# Fitting a minibinder to a bacterial cytochrome c

How does a small helical protein grip a surface that is part oily, part charged and mostly loop? The site on this cytochrome c from Xanthocytophaga sets a lysine and a glutamate among asparagines, exposed backbone and nonpolar side chains. Every polar group a binder covers gives up water and needs something in return.

The target sequence is: MKRLVLLLLSSCILFACHSTQDEKPIKQTSPQPAKQKAISPEAVMYKQGKKLFIKNCEACHSKTHEIIVGPGLKDVTKRQSREWIRRWIRNSWQMRTDGDEYGTKLFEEYNRLAMQSFPDLTDKDIDAILFYIEF

The 70-residue starting binder is: SFLEKAKELYEKVKDDDDFRPFVIGYRMYMQLLEIYEKGKNGIPPEKVKIYLRNVKKYLERKLEEFKEAQ

Predicted structure:
């Protein structure tokens, strides 16, 4: 195959588009304040939460009051604290084994079907999921 | 059949993170099916049947989404 059509001349212009190399932006590290542009922290959190919810929760839970297999998650933060929810998502089995009263009642109410634990989800991940559910 | 198609996909994608929604749903479906067939957990069979239908509906949606993404 000929690679010459790489427009030896025009490729410089093509390479100017390559300045999108900024995509390897060293530094979204520190300063956030420069982005008054269009990207809000809430929009980022919503997208992350939606992705995580679909990936980990949607098969068994709805964002509404509807029951698929587990409880509908509408208003879930009015039923349990965020801290309790983070612990429950990461290790509900251990919480039930330790005798958590609410978790035990929830397990019995939903037919003793064990919820899978997600130990690798961080507080940030779970907060994003909750932000998506509440949106 | 639905179960044959779902099992075939599961065996192909069970370790693929892009298919995690389907994998989680399939595992739940198989757990419910075992409960239904063996009568475990004391759940009335008609209630388990409702849960099976709900999860099957979800899995059918995911199968369609994956086909359309080919």
């Amino acid at each position: 195959m000929k690679r010459l059509v790489l427009l030896l001349l025009s490729s410089c212009i093509l390479f100017a588009c390559h300045s999108t190399q900024d995509e390897k932006p060293i530094k979204q590290t520190s300063p956030q304040p420069a982005k008054q542009k269009a990207i809000s922290p809430e929009a980022v959190m919503y997208k992350q939460g939606k992705k995580l919810f679909i990936k980990n929760c949607e098969a068994c839970h709805s964002k509404t009051h509807e029951i698929i297999v587990g409880p509908g998650l509408k208003d879930v933060t009015k039923r349990q604290s965020r801290e309790w929810i983070r612990r429950w998502i990461r290790n509900s089995w251990q919480m039930r084994t330790d005798g958590d009263e609410y978790g035990t009642k929830l397990f019995e109410e939903y037919n003793r079907l064990a919820m899978q634990s997600f130990p690798d989800l961080t507080d940030k991940d779970i907060d994003a999921i909750l932000f998506y559910i509440e949106f | 059949s639905f179960l044959e198609k779902a099992k075939e996909l599961y065996e192909k994608v069970k370790d693929d993170d892009d298919f995690r929604p389907f994998v989680i749903g399939y595992r739940m479906y198989m757990q419910l099916l075992e409960i239904y067939e063996k009568g475990k957990n004391g759940i009335p069979p008609e209630k388990v049947k409702i849960y099976l239908r709900n999860v099957k509906k979800y899995l059918e949606r995911k199968l369609e989404e994956f086909k359309e993404a080919q």

All structures and effects on binding here are computed estimates, untested by experiment. Each variant makes two replacements in the binder and is compared with the parent sequence, the best design so far.

## Where helices 2 and 3 meet the target

Problem: Is the binder predicted to bind better with arginine 20 to histidine and lysine 62 to arginine?

Solution: No, worse. In helix 2, Arg20 lies against the target's Lys55 and hydrogen-bonds to its Asn56; His20 keeps only the packing. In helix 3, Arg62 preserves the salt bridge to the target's Glu58. The missing hydrogen bond is the likelier cost, though the replacements are not tested separately.

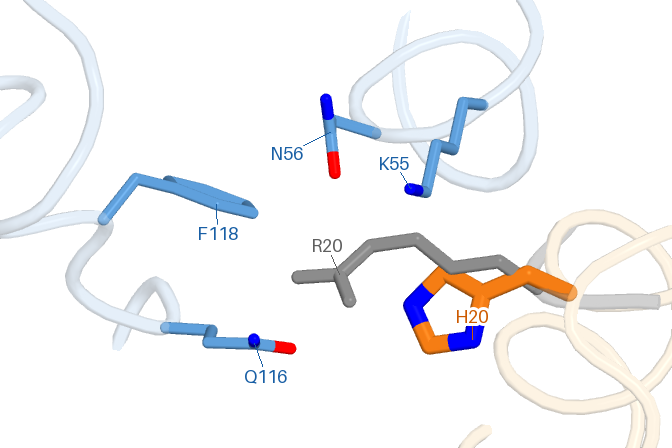
Arginine 20 to histidine near the target's Lys55 and Asn56, with the old side chain gray, the new one orange and target residues blue. The close-ups each come from a single predicted structure, whose polar contacts are dashed; the text follows the consensus of the predictions, so the two can differ.

Problem: Do proline 21 to glutamine and tyrosine 58 to phenylalanine improve binding?

Solution: No, predicted binding falls sharply. Pro21, in helix 2, rests on the target's Ile54 and Lys55, whereas Gln21 hydrogen-bonds to the backbone of Lys55 and Ala59. Phe58, in helix 3, keeps its packing but lacks the hydroxyl that bonds to the target's Glu58. The binder's Asp17, Ile24 and Leu32 all lose packing, so glutamine may gain its bonds by unseating the helix.

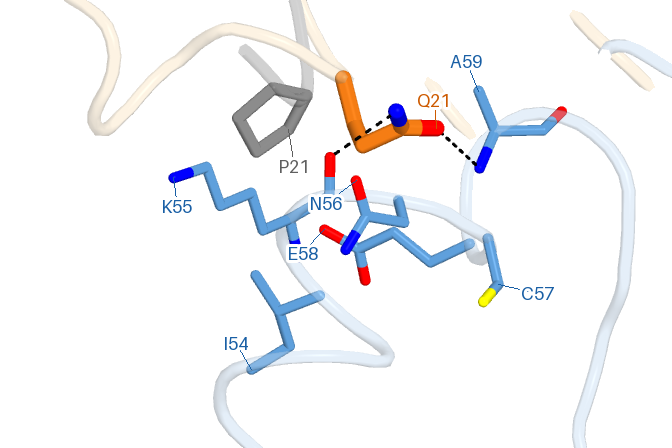
Proline 21 to glutamine beside the target's Ile54 through Ala59.

Problem: Do methionine 28 to phenylalanine and lysine 47 to arginine compromise binding?

Solution: Yes, severely in the prediction, which finds no reliable arrangement of the pair. Met28, in helix 2, normally lies on the target's Cys60 and Val69, while Lys47, in helix 3, only grazes its Asn111. A rigid ring may not fit where flexible methionine does.

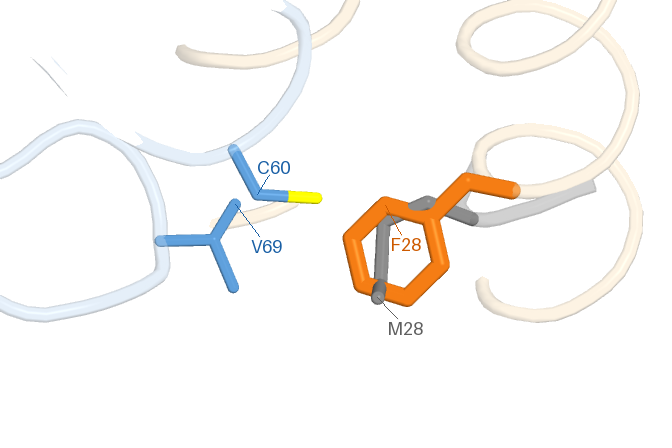
Methionine 28 to phenylalanine near the target's Cys60 and Val69.

Problem: After methionine 28 to isoleucine and tyrosine 51 to glycine, how does the variant compare with the parent sequence?

Solution: It is predicted to bind far worse. Ile28 still meets the target's Cys60 and Val69 and adds Leu113. Gly51 gives up tyrosine's packing on the target's Val69 and Asn111, and its hydrogen bond to the latter. Glycine may also loosen helix 3, and branched isoleucine may fit less well than its contacts suggest.

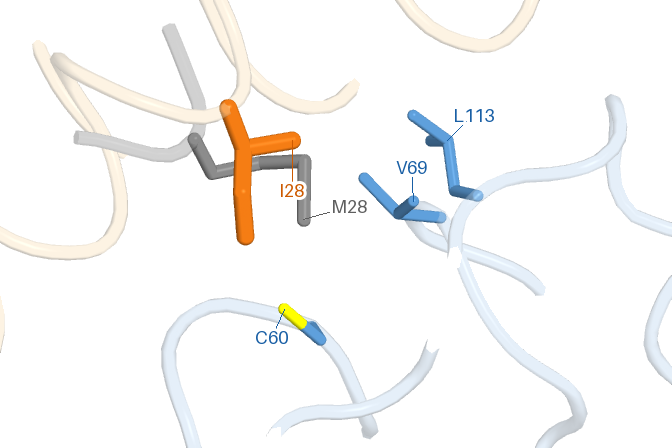
Methionine 28 to isoleucine among the target's Cys60, Val69 and Leu113.

## The target's Asn56 edge and Val69 patch

Problem: Does the binder bind better with arginine 20 to glutamine and isoleucine 50 to lysine?

Solution: Yes, the prediction is better, and this variant becomes the parent sequence. Gln20 keeps both arginine's packing on the target's Lys55 and its hydrogen bond to Asn56. Position 50, in helix 3, makes no lasting target contact with either residue. Removing a positive charge beside Lys55 may help, as may a more polar helix surface, but the contacts do not settle it.

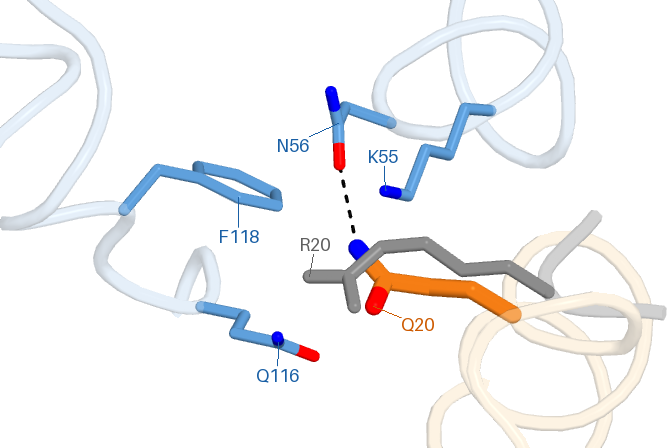
Arginine 20 to glutamine near the target's Lys55 and Asn56.

Problem: Do leucine 32 to phenylalanine and tyrosine 51 to phenylalanine strengthen binding?

Solution: No, modelled binding is much weaker, and the placement becomes uncertain. In the parent sequence, Leu32 of helix 2 meets the target's Leu113, and Tyr51 covers its Ile67, Val69 and Asn111. Both replacements are nonpolar, so shape may be the trouble, perhaps the added bulk at 32.

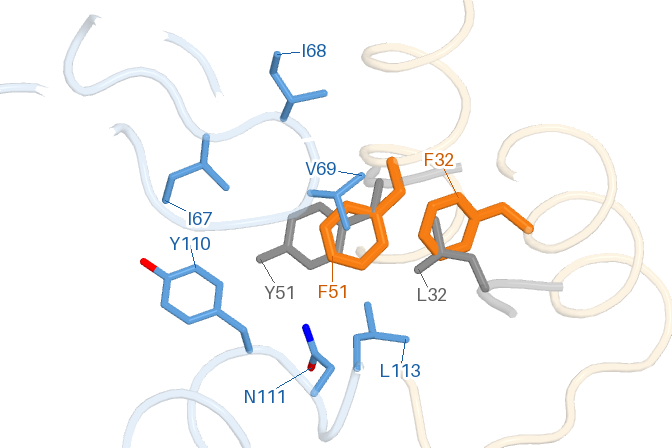
Leucine 32 and tyrosine 51 to phenylalanine near the target's Val69, Asn111 and Leu113.

Problem: Does binding suffer with isoleucine 43 to tyrosine and tyrosine 58 to aspartate?

Solution: Yes, it is predicted to suffer badly, with no dependable complex. Ile43, in a loop, ordinarily leans on the target's Asn111, and Tyr58 lies over its Glu58 and Ala59. Aspartate removes that ring and puts a negative charge near the glutamate, a plausible source of repulsion.

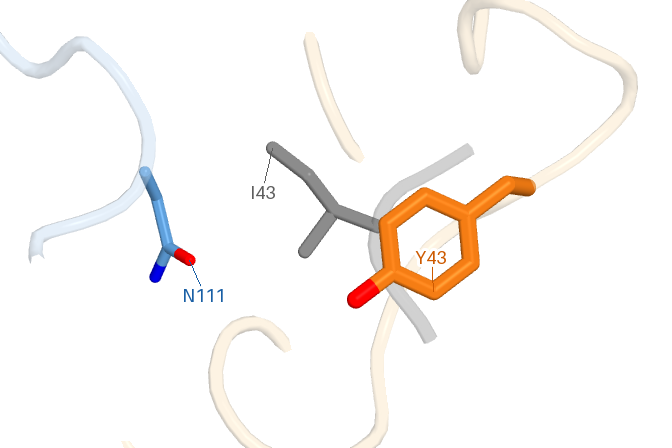
Isoleucine 43 to tyrosine by the target's Asn111, with the variant superimposed on the earlier pose.

Problem: How does the binder fare after proline 21 to glutamine and glutamine 31 to serine?

Solution: Its expected binding is far worse. This time Gln21 packs only on the target's Ile54, losing Lys55. Ser31, in helix 2, gives up a faint touch on the target's Leu113 and Ala114, and Leu32 slips off Leu113. Two poor variants now share Gln21, suggesting that a long side chain is awkward here.

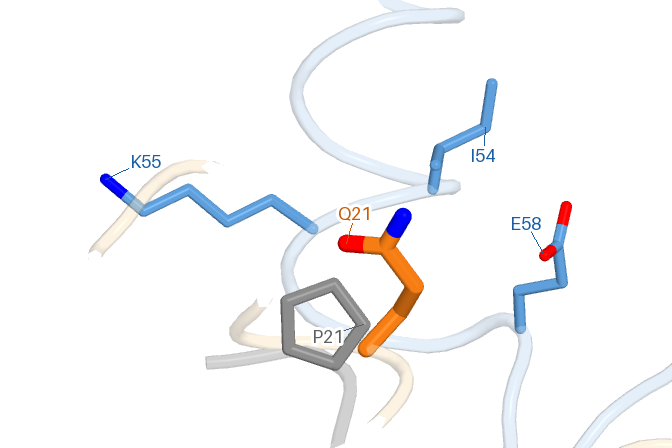
Proline 21 to glutamine near the target's Ile54, Lys55 and Glu58.

Problem: Is binding better with methionine 28 to leucine and leucine 32 to phenylalanine?

Solution: No, it is predicted to be far worse, and the binder finds no convincing seat. The original residues, one helical turn apart, together cover the target's Cys60, Val69 and Leu113. Branching at 28 and a ring at 32 may spoil that fit despite keeping it oily.

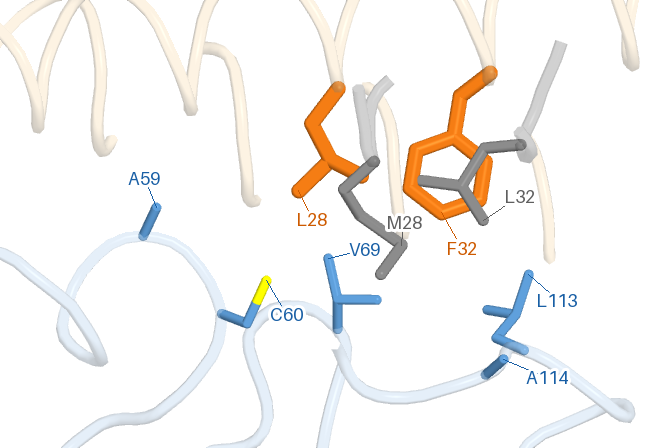
Methionine 28 to leucine and leucine 32 to phenylalanine near the target's Cys60, Val69 and Leu113.

Problem: Do isoleucine 43 to leucine and tyrosine 51 to aspartate raise affinity?

Solution: No, computed affinity drops steeply, and no trustworthy structure of the complex emerges. Leucine is a mild change for the loop residue beside the target's Asn111. Aspartate is the stronger suspect, since it would bring a charge against the target's nonpolar Ile67 and Val69.

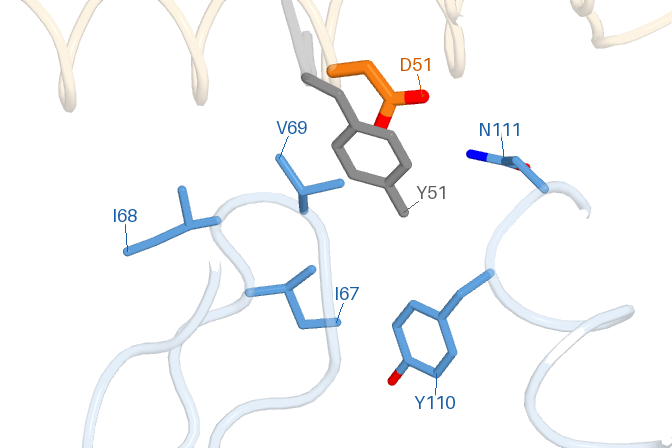
Tyrosine 51 to aspartate near the target's Ile67, Val69 and Asn111, with the variant overlaid on the earlier pose.

## The rim, from the target's Lys55 to Asn111

Problem: Do aspartate 17 to leucine and methionine 28 to lysine weaken binding?

Solution: Yes, predicted binding is weaker. Asp17, in a loop, forms a salt bridge with the target's Lys55, which Leu17 merely brushes. Lys28 still lies on the target's Cys60 and Val69, and trades Leu113 for a hydrogen bond to the Ala114 backbone. Its unbranched chain may imitate methionine, but probably pays for bringing charge to an oily patch.

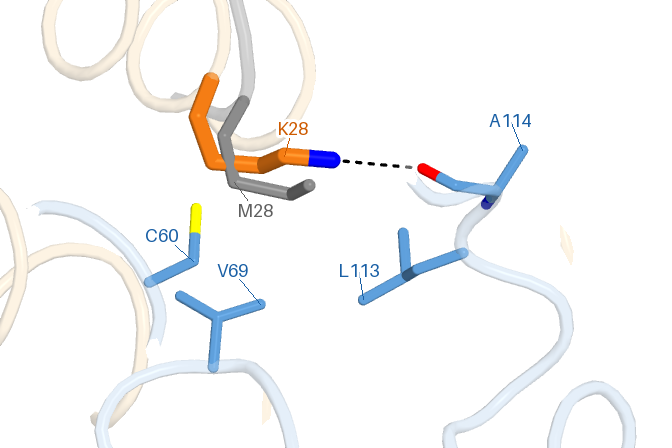
Methionine 28 to lysine near the target's Cys60, Val69, Leu113 and Ala114.

Problem: Following glutamine 20 to leucine and proline 21 to leucine, where does the variant stand?

Solution: It stands far below the parent sequence in predicted binding, without a credible pose. Leu20 cannot supply glutamine's hydrogen bond to the target's Asn56, and Leu21 may crowd the spot where compact proline meets its Ile54 and Lys55.

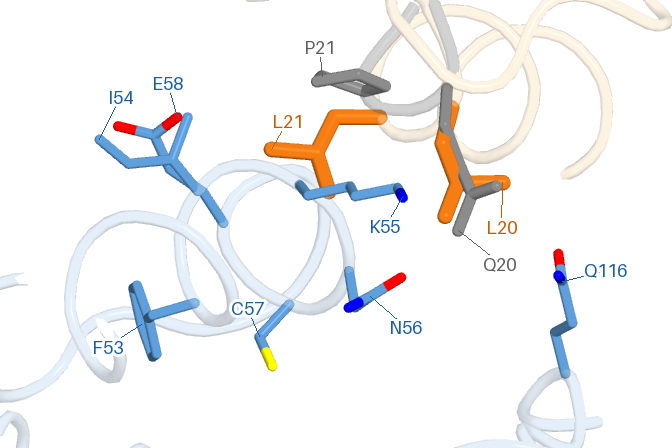
Glutamine 20 and proline 21 to leucine near the target's Ile54, Lys55 and Asn56, with the variant placed on the earlier pose.

Problem: Does the binder do better with glutamine 31 to methionine and arginine 61 to tyrosine?

Solution: No, it is expected to bind worse. Met31, like glutamine, only skims the target's Leu113. Tyr61, in helix 3, loses arginine's slight contact with the target's Glu58, and Leu32 comes off Leu113. Removing a positive charge near that glutamate may contribute.

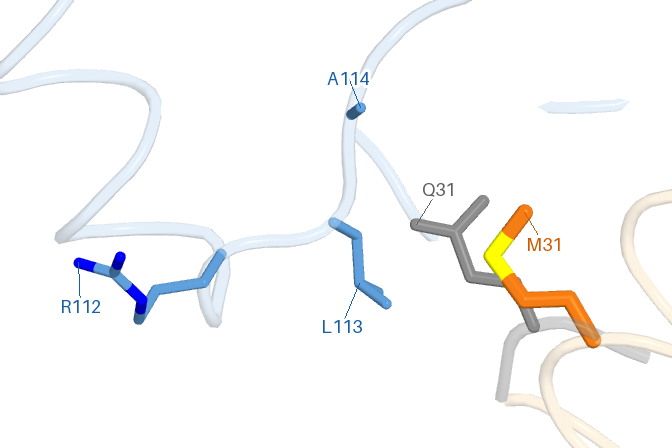
Glutamine 31 to methionine near the target's Arg112, Leu113 and Ala114.

Problem: Do isoleucine 43 to glutamate and lysine 47 to glutamate improve binding?

Solution: Yes, predicted binding rises, and both pass into the parent sequence. Glu43 gives up isoleucine's packing on the target's Asn111, but Glu47 hydrogen-bonds to that residue, which lysine hardly reached. Leu32 also gains the target's Val69, while the binder's Asn54 loses a backbone bond to Ile67. The asparagine amide seems better served by a polar partner.

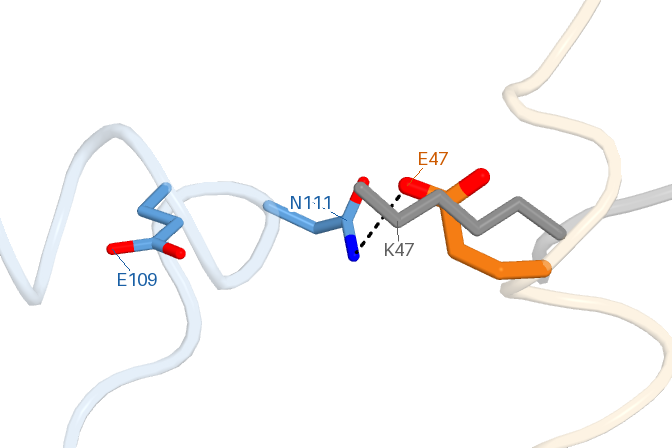
Lysine 47 to glutamate near the target's Glu109 and Asn111.

Problem: Is binding compromised by arginine 27 to glutamine and glutamate 43 to isoleucine?

Solution: Yes, heavily in the model. Gln27, in helix 2, loses arginine's light touch on the target's Gln116, while Ile43 regains Asn111. Elsewhere Gln31, Leu32 and Tyr51 lose contacts with the target's Ala114, Val69 and Ile67, respectively. Restored packing does not guarantee a gain, though either replacement could be responsible.

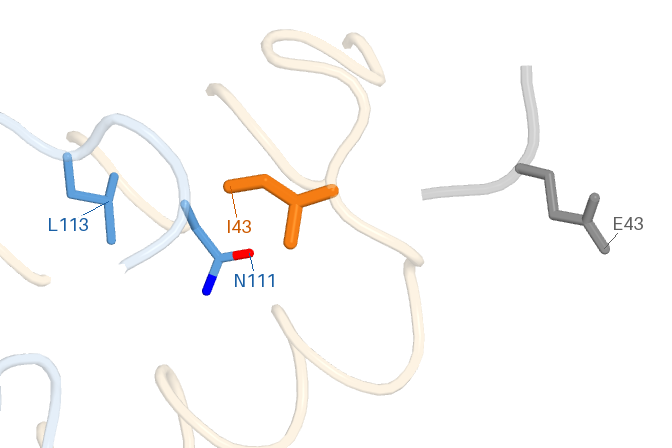
Glutamate 43 to isoleucine near the target's Asn111 and Leu113, with the old binder overlaid on the new pose.

## The target's Lys55 backbone and the helix 3 face

Problem: After glutamine 20 to lysine and proline 21 to glycine, how does binding compare?

Solution: It is predicted to be comparable, and the parent sequence stays. Lys20 keeps the packing on the target's Lys55 and the hydrogen bond to Asn56. Gly21 has the backbone NH that proline lacks, and forms a backbone-to-backbone hydrogen bond with Lys55. Renewed positive charge at 20 may offset that gain.

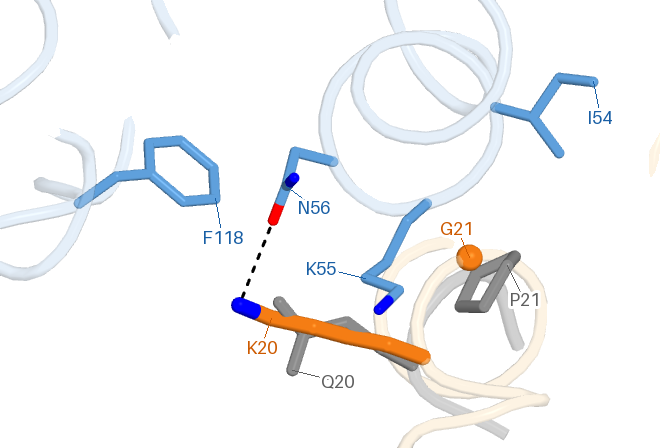
Glutamine 20 to lysine and proline 21 to glycine near the target's Lys55 and Asn56.

Problem: Does the binder bind better with proline 21 to glycine and tyrosine 51 to leucine?

Solution: Yes, it is predicted to, and this becomes the parent sequence. Gly21 again bonds to the backbone of the target's Lys55. Leu51 only lightly touches the target loop that tyrosine packed against, yet the binder's Asn54 recovers its bond to the Ile67 backbone and Arg61 forms a salt bridge with the target's Glu58. The smaller residues may let the helices settle differently, though neither earns the credit alone.

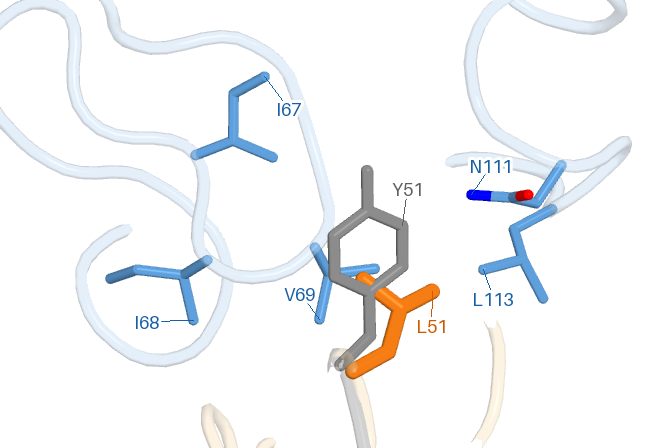
Tyrosine 51 to leucine near the target's Ile68, Val69, Asn111 and Leu113.

Problem: Do isoleucine 35 to glutamate and tyrosine 58 to valine tighten binding?

Solution: No, modelled binding is far weaker, with no well-defined docking. Ile35, in helix 2, sits at the fringe of the target's Leu113, where a charge may be unwelcome. Valine probably cannot cover the target's Glu58 and Ala59 as tyrosine does, and it suits helices poorly.

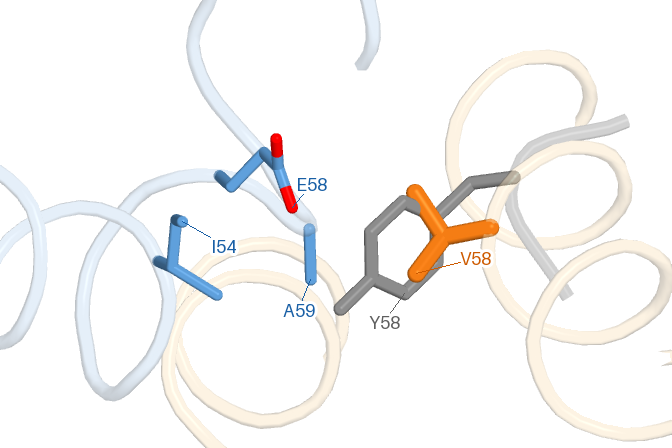
Tyrosine 58 to valine near the target's Glu58 and Ala59, with the variant superimposed on the earlier pose.

Problem: Do leucine 32 to phenylalanine and arginine 61 to tyrosine harm binding?

Solution: Yes, the predicted loss is large. Phe32 only grazes the target's Leu113, where leucine packed, and Tyr61 forfeits the salt bridge to its Glu58. The binder's Ile24 shifts from the target's Asn56 and Phe118 onto Ala59, suggesting that helix 2 is displaced.

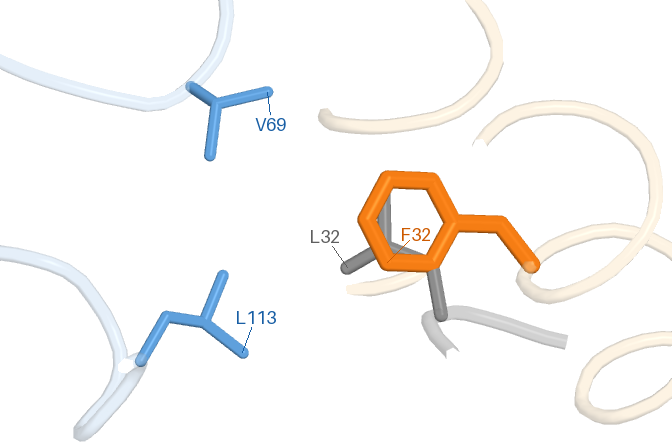
Leucine 32 to phenylalanine near the target's Val69 and Leu113.

## The whole interface

The best design carries Gln20, Gly21, Glu43, Glu47, Lys50 and Leu51. It is predicted to bind far better than the starting binder, with a confidently modelled interface.

Its sequence is: SFLEKAKELYEKVKDDDDFQGFVIGYRMYMQLLEIYEKGKNGEPPEEVKKLLRNVKKYLERKLEEFKEAQ

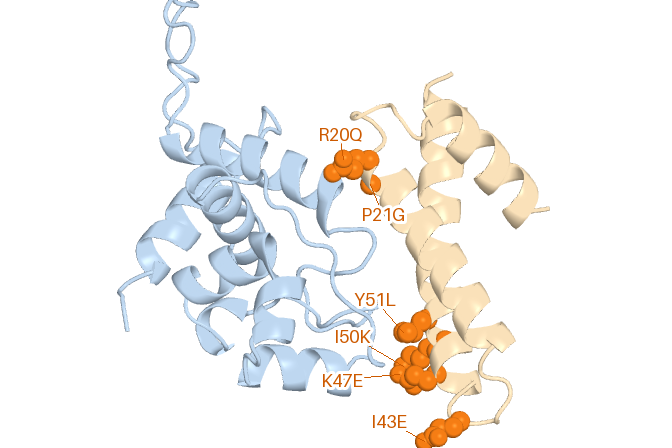
The final complex, with the target pale blue, the binder pale orange and side chains that differ from the start as orange spheres.

What does this target want? The predictions favor a nonpolar strip on helix 2, with Ile24 on the target's Asn56 and Phe118, flexible Met28 on Cys60 and Val69, and Leu32 on Leu113. At the target's Lys55 and Asn56, they favor an acid at binder position 17, a hydrogen-bonding glutamine at 20 and, alongside Leu51, glycine at 21.

On helix 3, they favor Asn54 bonding to the backbone of the target's Ile67 and Ile68, and Tyr58 covering its Glu58 and Ala59, with Arg61 and Lys62 pairing with that glutamate. Glutamates at binder positions 43 and 47 are favored together.

Because replacements come in pairs, the warnings remain inferences. The predictions disfavor long side chains at 21, branched, aromatic or charged ones at 28, phenylalanine at 32, glycine or aspartate at 51, and giving up Tyr58 or Arg61.